User: The target is a beta-lactamase hydrolase-like protein from Alphaproteobacteria.

Target sequence: MTYSNITDTYAVSGQITPADLAGIKAAGFGTVICNRPDAENPPALQAEAMRAEAEAEGLAFVDNPFSHQSFSLDLVDRQTEALAAADGPVFAYCASGNRCSVLWAMGRVKSGEMTPEAAINSAAEAGYDLSGLKMQLSALAPG

Starting minibinder: MLTEEELEELQKELFKIMKSLGFSTEEIMSYLLYGYFNDDDDYDEEKYSKYLISLKKKFKKKKEK

Folding the sequences together gives this model.
Amino acid sequence: MTYSNITDTYAVSGQITPADLAGIKAAGFGTVICNRPDAENPPALQAEAMRAEAEAEGLAFVDNPFSHQSFSLDLVDRQTEALAAADGPVFAYCASGNRCSVLWAMGRVKSGEMTPEAAINSAAEAGYDLSGLKMQLSALAPG
Amino acid sequence: MLTEEELEELQKELFKIMKSLGFSTEEIMSYLLYGYFNDDDDYDEEKYSKYLISLKKKFKKKKEK
Repeated sequence: MTYSNITDTYAVSGQITPADLAGIKAAGFGTVICNRPDAENPPALQAEAMRAEAEAEGLAFVDNPFSHQSFSLDLVDRQTEALAAADGPVFAYCASGNRCSVLWAMGRVKSGEMTPEAAINSAAEAGYDLSGLKMQLSALAPG
Repeated sequence: MLTEEELEELQKELFKIMKSLGFSTEEIMSYLLYGYFNDDDDYDEEKYSKYLISLKKKFKKKKEK
């Protein structure tokens, strides 16, 4: 399976399967974040099934579902909290990795750790175009 | 298809209009993100630009009432 490193400690991916989790652990990740709502997945790929398999591999598992219809800043804060609590690199997935990248970028800009431009550039190097969110990222920046 | 600068200005105008109508910042961001992802969870700039233009027309008409 393939994934994209946005930073040395944060990777994003499209949908994974239970079979991918051993490889994710072996690659050095300690935490998996699911950003895909259960409504988008068959039962075997839903969050509680994935959590069971992730924990069996020794991965911490965080469920933070981002629906296109129900964005809130709580999603951004929960993603940031998971990153702060993680021991080691974090692997986040949704349908394509785009929602994972958005939550990451919003969190980094909201915290003041990155400018909107830096977050967009970091995501772009990983293959995720967040340029359409520049105004929204700027609105979250401390200041 | 809008340039990056035109897209940014359209979003700023939408924020201004929606704030004047009483929407919270979070509500505005939710509206702006709704059309950001296409059905394949990808960003489609042309589709997003059309969505924002349509959204601006909707709320500008409400403000004028």

All structures and outcomes here are computed predictions of the binding interface, not measurements.

What does F37Y do in the binder?

Reply: The modelled interaction stays about the same. In its binder loop, F37 lies against target F66, H68, N98, R99 and V102, whereas tyrosine keeps only N98 and V102. Binder E26 gains a hydrogen bond to target S72, which may offset some of the loss. The starting design remains the current lead.

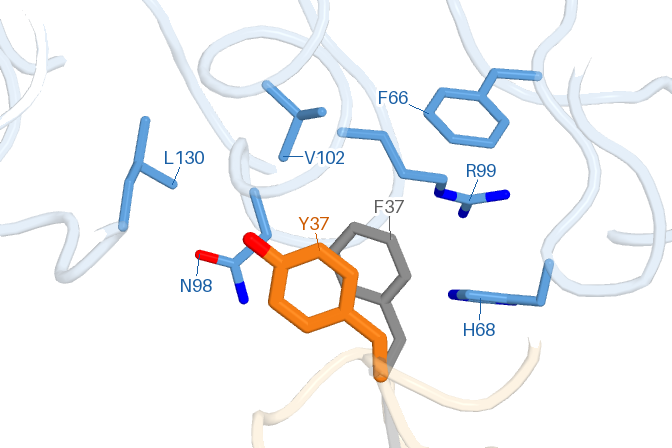
F37Y near target F66, H68, N98 and V102, with the old side chain gray, the new one orange and target residues blue. Here and below, any dashes link polar atoms that lie close in one sampled model; the text follows the consensus of the predictions, so the two can differ.

User: What about L33G?

Reply: This variant is expected to be a weaker binder and is set aside. L33, in the binder's second helix, nestles among target F71, M106 and L133. With glycine, the calculation cannot place the binder reliably, so any explanation is tentative. Removing the side chain probably leaves that hydrophobic patch unfilled, and glycine can also loosen a helix.

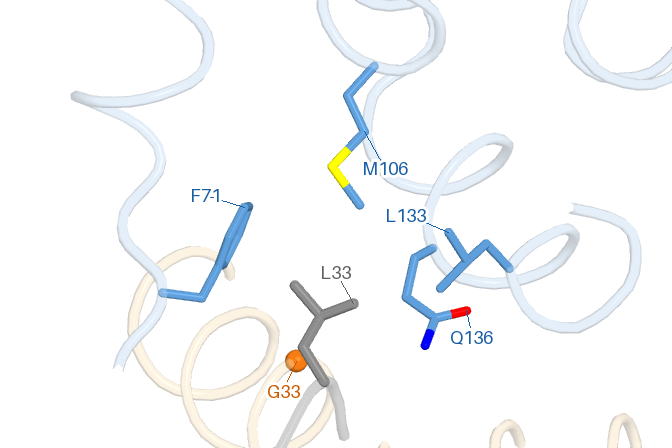
L33G with target F71, M106, L133 and Q136.

User: How does F37L compare with the starting design?

Reply: Predicted binding is essentially unchanged, so leucine is not adopted. It reaches target H68 and N98 but gives up the ring's contacts with F66, R99 and V102. The contacts do not explain why this costs so little.

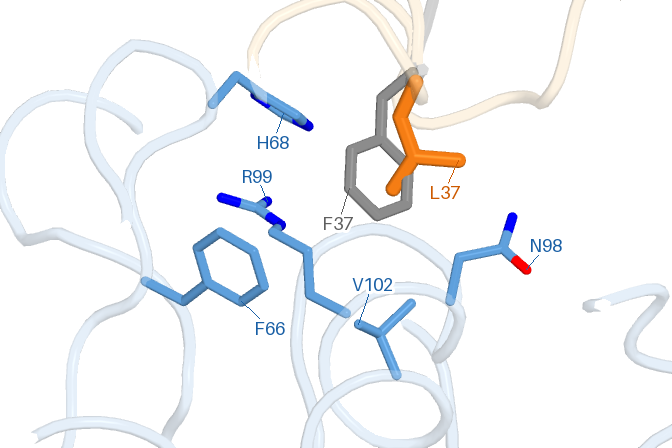
F37L among target F66, H68, N98, R99 and V102.

User: And Y34W?

Reply: The calculation has no real preference, and tyrosine stays. Either ring rests against target loop residue Q69 from the binder's second helix, and the larger tryptophan finds no additional partner.

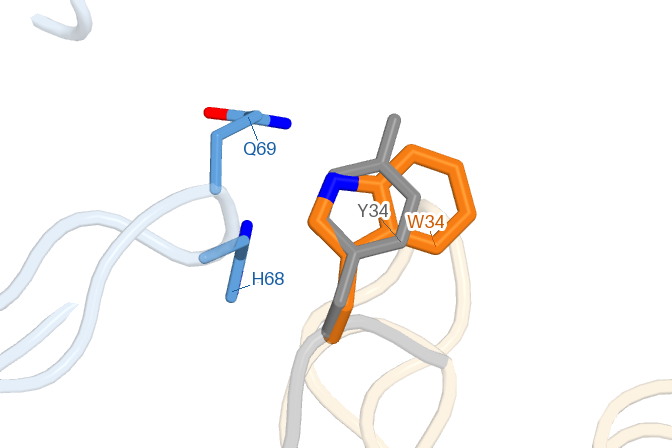
Y34W beside target H68 and Q69.

User: What happens with Y48L?

Reply: The change is about neutral in the model and is not kept. Y48, in the binder's third helix, hydrogen-bonds to target Q136. Leucine cannot make that bond and only grazes target G132, which suggests the bond is dispensable here.

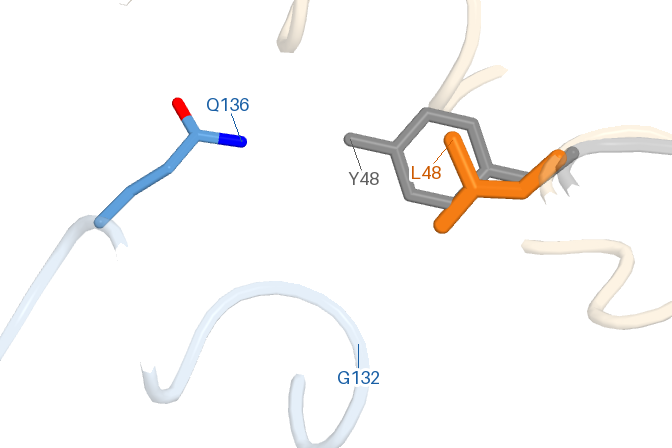
Y48L near target G132 and Q136.

User: What does Y43G do?

Reply: It is predicted to impair binding, so Y43 stays. This binder loop residue covers target D129 and G132, while glycine makes no lasting contact. Binder D41 also loses hydrogen bonds to target H68 and S96, and binder D39 comes close to the similarly charged target E40. The tyrosine may therefore help hold this acidic loop in position.

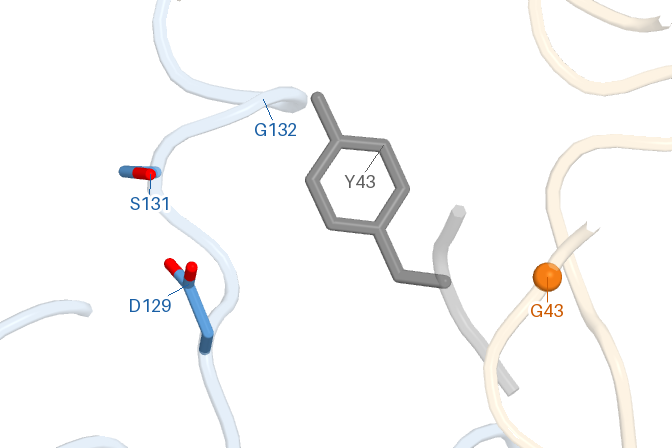
Y43G alongside target D129, S131 and G132.

User: How does E8F fare?

Reply: The modelled interaction gets much stronger, and this variant becomes the current lead. E8, in the binder's first helix, only brushes target K134 and M135. Phenylalanine settles against both, although binder K12 loses touch with M135. A broad nonpolar ring plausibly suits the methionine and the hydrocarbon stem of the lysine better than a carboxylate does.

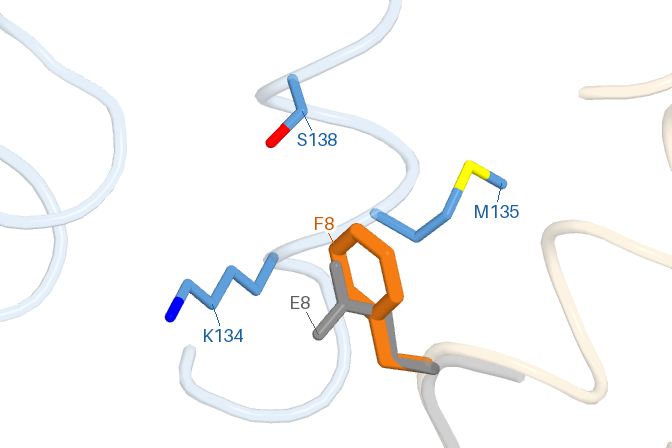
E8F next to target K134, M135 and S138.

User: Starting from that lead, what about F8T?

Reply: The calculation strongly disfavors it, and F8 is retained. Threonine loses target K134 and makes only a glancing contact with M135. Its short, partly polar side chain seems unable to cover the surface the ring spans.

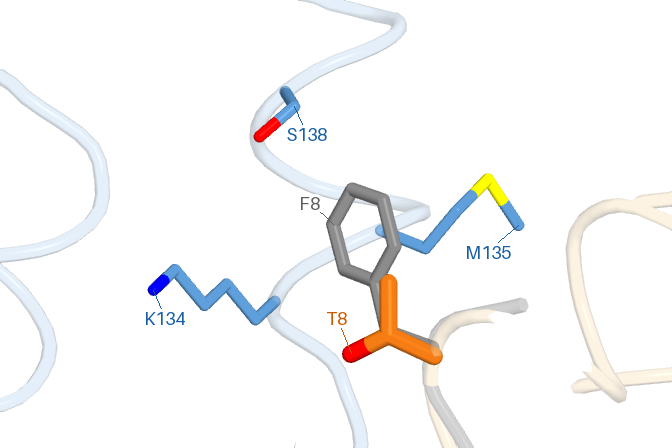
F8T with target K134, M135 and S138.

User: What is the effect of D42S?

Reply: Expected binding is about level with the current lead, which keeps D42. This binder loop residue only skims target S96 and N98, and serine has no stable partner. Some nearby contacts go too, including that of binder F37 with target F66, but the position appears peripheral.

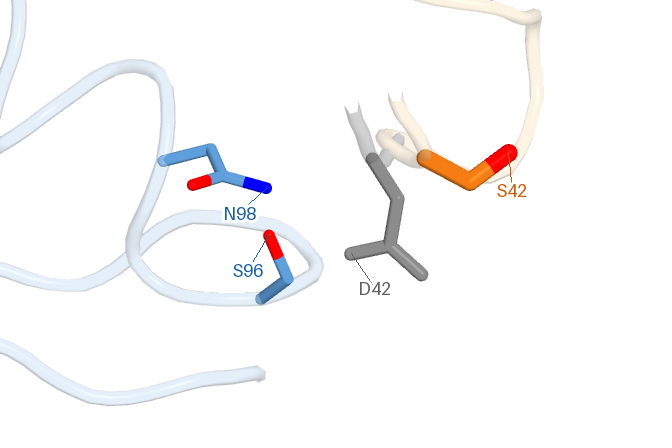
D42S near target S96 and N98.

User: And F8M?

Reply: It is expected to be a much weaker binder, so the lead keeps phenylalanine. Methionine still lies against target M135 but lets go of K134. Being hydrophobic is apparently not enough here, and a flexible chain may be a poor substitute for a flat ring.

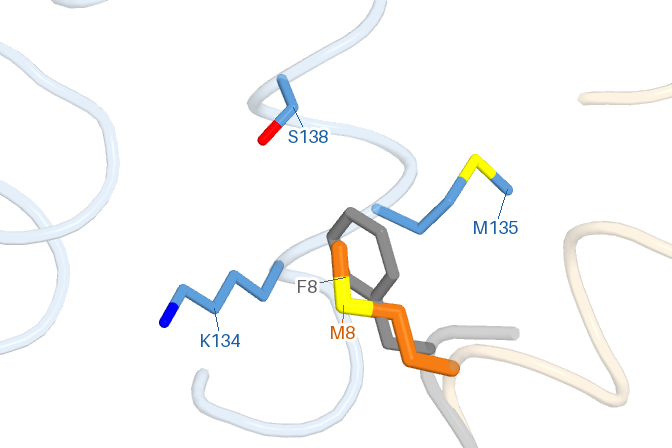
F8M beside target K134, M135 and S138.

User: What comes of Y36F?

Reply: It is predicted to improve binding and joins F8 in the current lead. Y36, in the binder's second helix, hydrogen-bonds to the backbone of target D129 and sits against G132 and L133. Phenylalanine gives up the bond, keeps the other contacts and adds L130. Binder L33 also gains target F66 and V102, and binder Y34 reaches target H68. Dropping the hydroxyl probably lets this helix seat more snugly on a largely nonpolar surface.

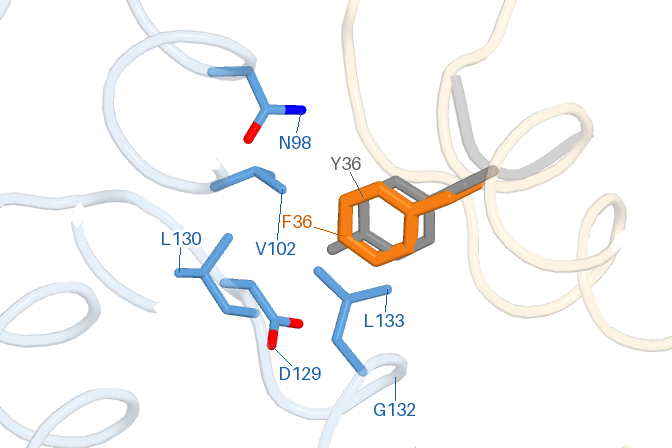
Y36F among target D129, L130, G132 and L133.

User: How about L33Y?

Reply: The modelled interaction gets weaker, and leucine stays. In the current lead, L33 touches target F66, F71, V102, M106 and L133. Tyrosine loses M106 and L133, and binder F36 slips away from target L130. New hydrogen bonds elsewhere do not make up for this. Taken with the glycine variant, it suggests the site prefers a medium-sized hydrophobic side chain.

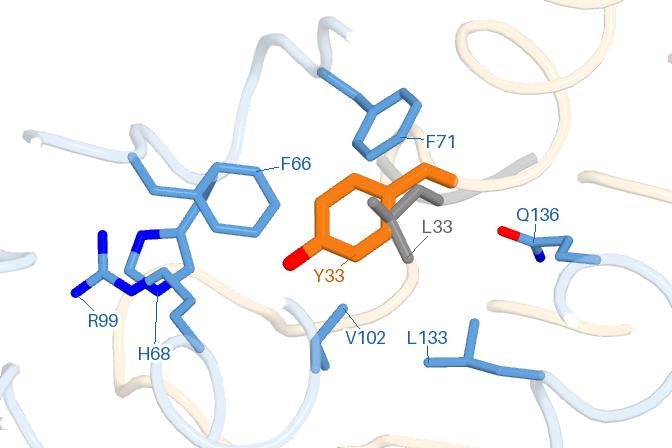
L33Y with target F66, F71, V102 and L133.

User: What does F8I give?

Reply: Predicted binding is impaired, so F8 remains. Isoleucine makes only light contact with target K134 and M135, and binder F15 loses target A139, though binder E4 gains a salt bridge to K134. As with threonine and methionine, the likely shortcoming is that it cannot lie broadly across both target side chains.

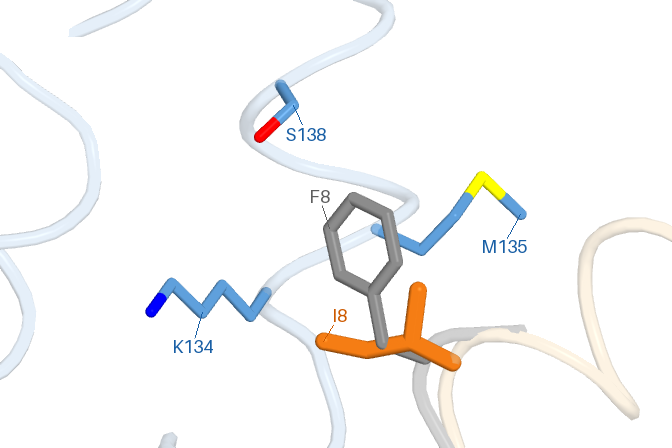
F8I near target K134, M135 and S138.

User: What does F37Y do now that the lead carries F8 and F36?

Reply: Here the calculation disfavors it, and F37 is kept. Tyrosine again holds target N98 and V102 while losing F66, H68 and R99. This time binder L33 also loses target F66 and V102, contacts it gained with Y36F. That may be why a change that is neutral in the starting design has a cost in this one.

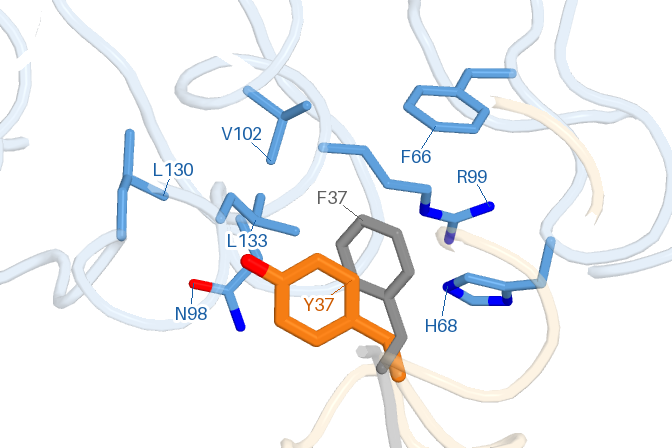
F37Y with target F66, H68, N98, R99 and V102.

User: What about D40N?

Reply: The prediction hardly moves, and the change is not carried forward. D40, in the binder's loop, has no persistent target contact, and asparagine merely brushes target S96. The charge at this position seems to matter little.

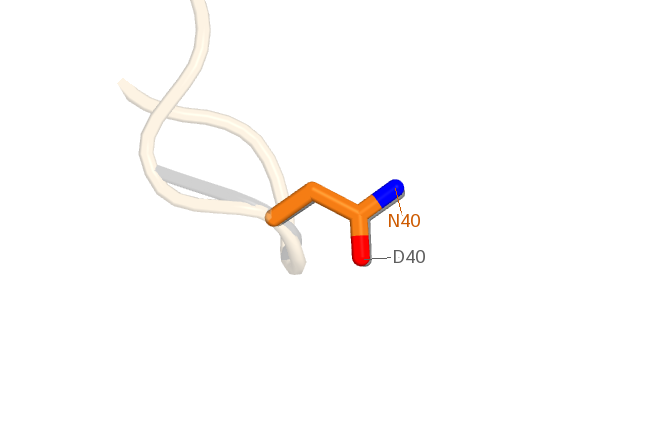
D40N, with no target residue close enough to be drawn.

User: And F36L?

Reply: The modelled interaction gets far weaker, so F36 stays. Leucine keeps target G132 but loses L130 and L133, and binder Q11 loses a hydrogen bond to target Q136. Although nonpolar, leucine probably lacks the reach and flat face needed to cover this patch.

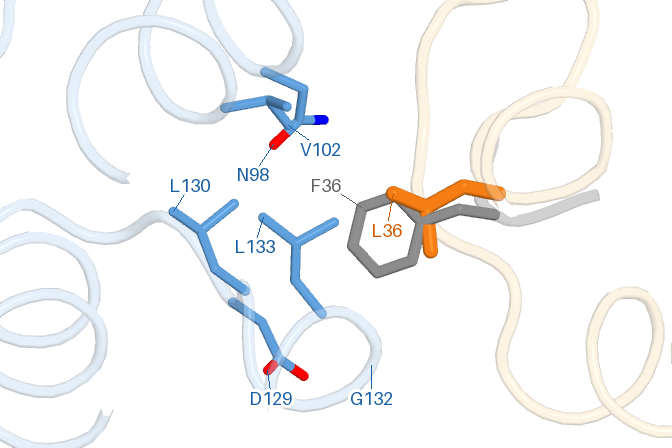
F36L beside target L130, G132 and L133.

User: How does M29I turn out?

Reply: It is favored by the calculation and joins F8 and F36 in the current lead. M29, in the binder's second helix, contacts target F71, M106 and L140. Isoleucine keeps F71 and L140 and trades M106 for Q136, while binder F15 also gains Q136. Several disfavored variants show the same trade at position 29, so it cannot explain the gain alone. The more rigid, branched side chain may simply fit better.

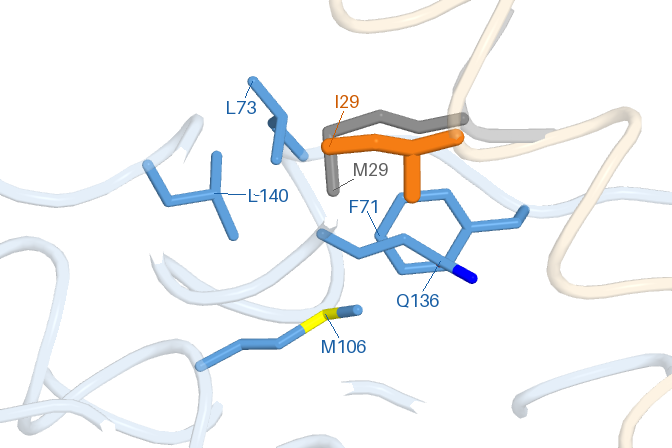
M29I among target F71, M106, Q136 and L140.

User: What happens with K56L?

Reply: Predicted binding is much the same, and lysine stays. Neither side chain makes a sustained target contact from this spot in the binder's third helix, so the added hydrophobic surface has no partner across the interface.

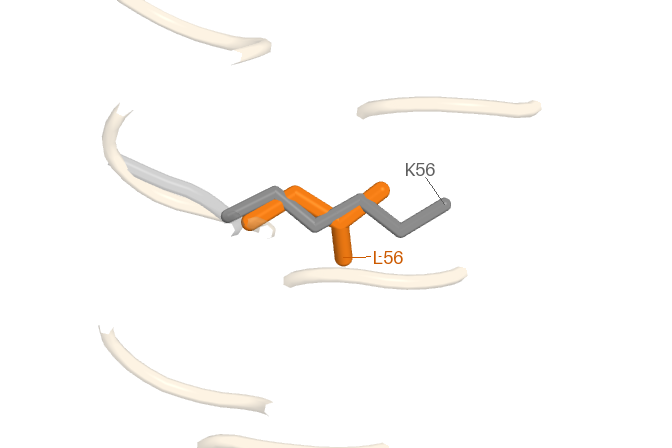
K56L, with no target residue near enough to be shown.

User: What about F36R?

Reply: This variant is expected to be a far weaker binder and is not kept. Arginine retains target L133 but loses L130 and G132. Binder Q11 and F15 also part from target Q136, and binder L33 from target L133. A flexible, charged side chain likely suits this nonpolar patch poorly, and no salt bridge to nearby target D129 appears in compensation.

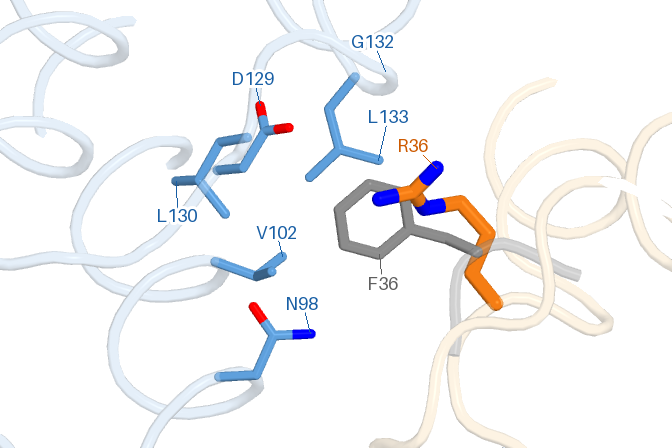
F36R near target D129, L130, G132 and L133.

User: Which design comes out best overall?

Reply: It is E8F/M29I/Y36F, which is predicted to bind much more strongly than the starting design and has a confidently modelled interface.

Final sequence: MLTEEELFELQKELFKIMKSLGFSTEEIISYLLYGFFNDDDDYDEEKYSKYLISLKKKFKKKKEK

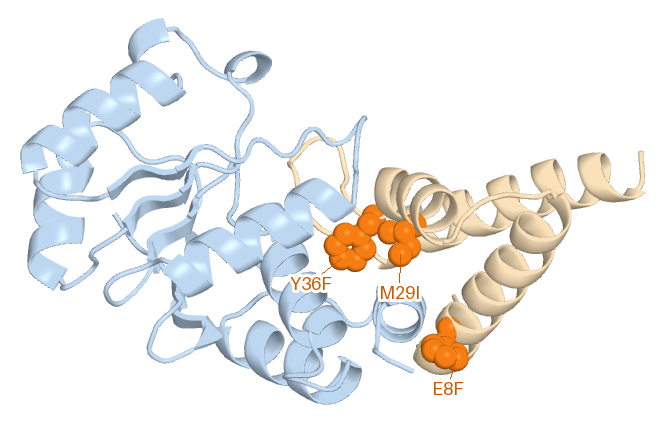
The whole final complex, with the target pale blue, the binder pale orange and the side chains that differ from the start as orange spheres.

User: What does this target want from a binder?

Reply: The predictions favor closely fitted nonpolar side chains. At binder position 8, they favor phenylalanine across target K134 and M135, over glutamate, threonine, methionine or isoleucine. At position 36, they favor phenylalanine against target L130, G132 and L133, with tyrosine behind it and leucine and arginine far behind. The hydrophobic surface around target F71 prefers isoleucine to methionine at binder position 29, and leucine to glycine or tyrosine at 33.

In the binder's loop, the calculation supports keeping F37 by target F66, H68 and V102, since an added hydroxyl costs something in the improved design. It also favors Y43 over glycine beside target D129. Binder D41 makes hydrogen bonds to target H68, S96 and N98 and a salt bridge to R99, though no variant tests its importance. The changes tried at binder positions 34, 40, 42, 48 and 56 make little predicted difference.

The things to avoid, by these predictions, are replacing the rings at 8 and 36 with smaller or more flexible side chains, putting a charge at 36, emptying or overfilling the site at 33, and preserving a hydrogen bond at the expense of a close nonpolar fit.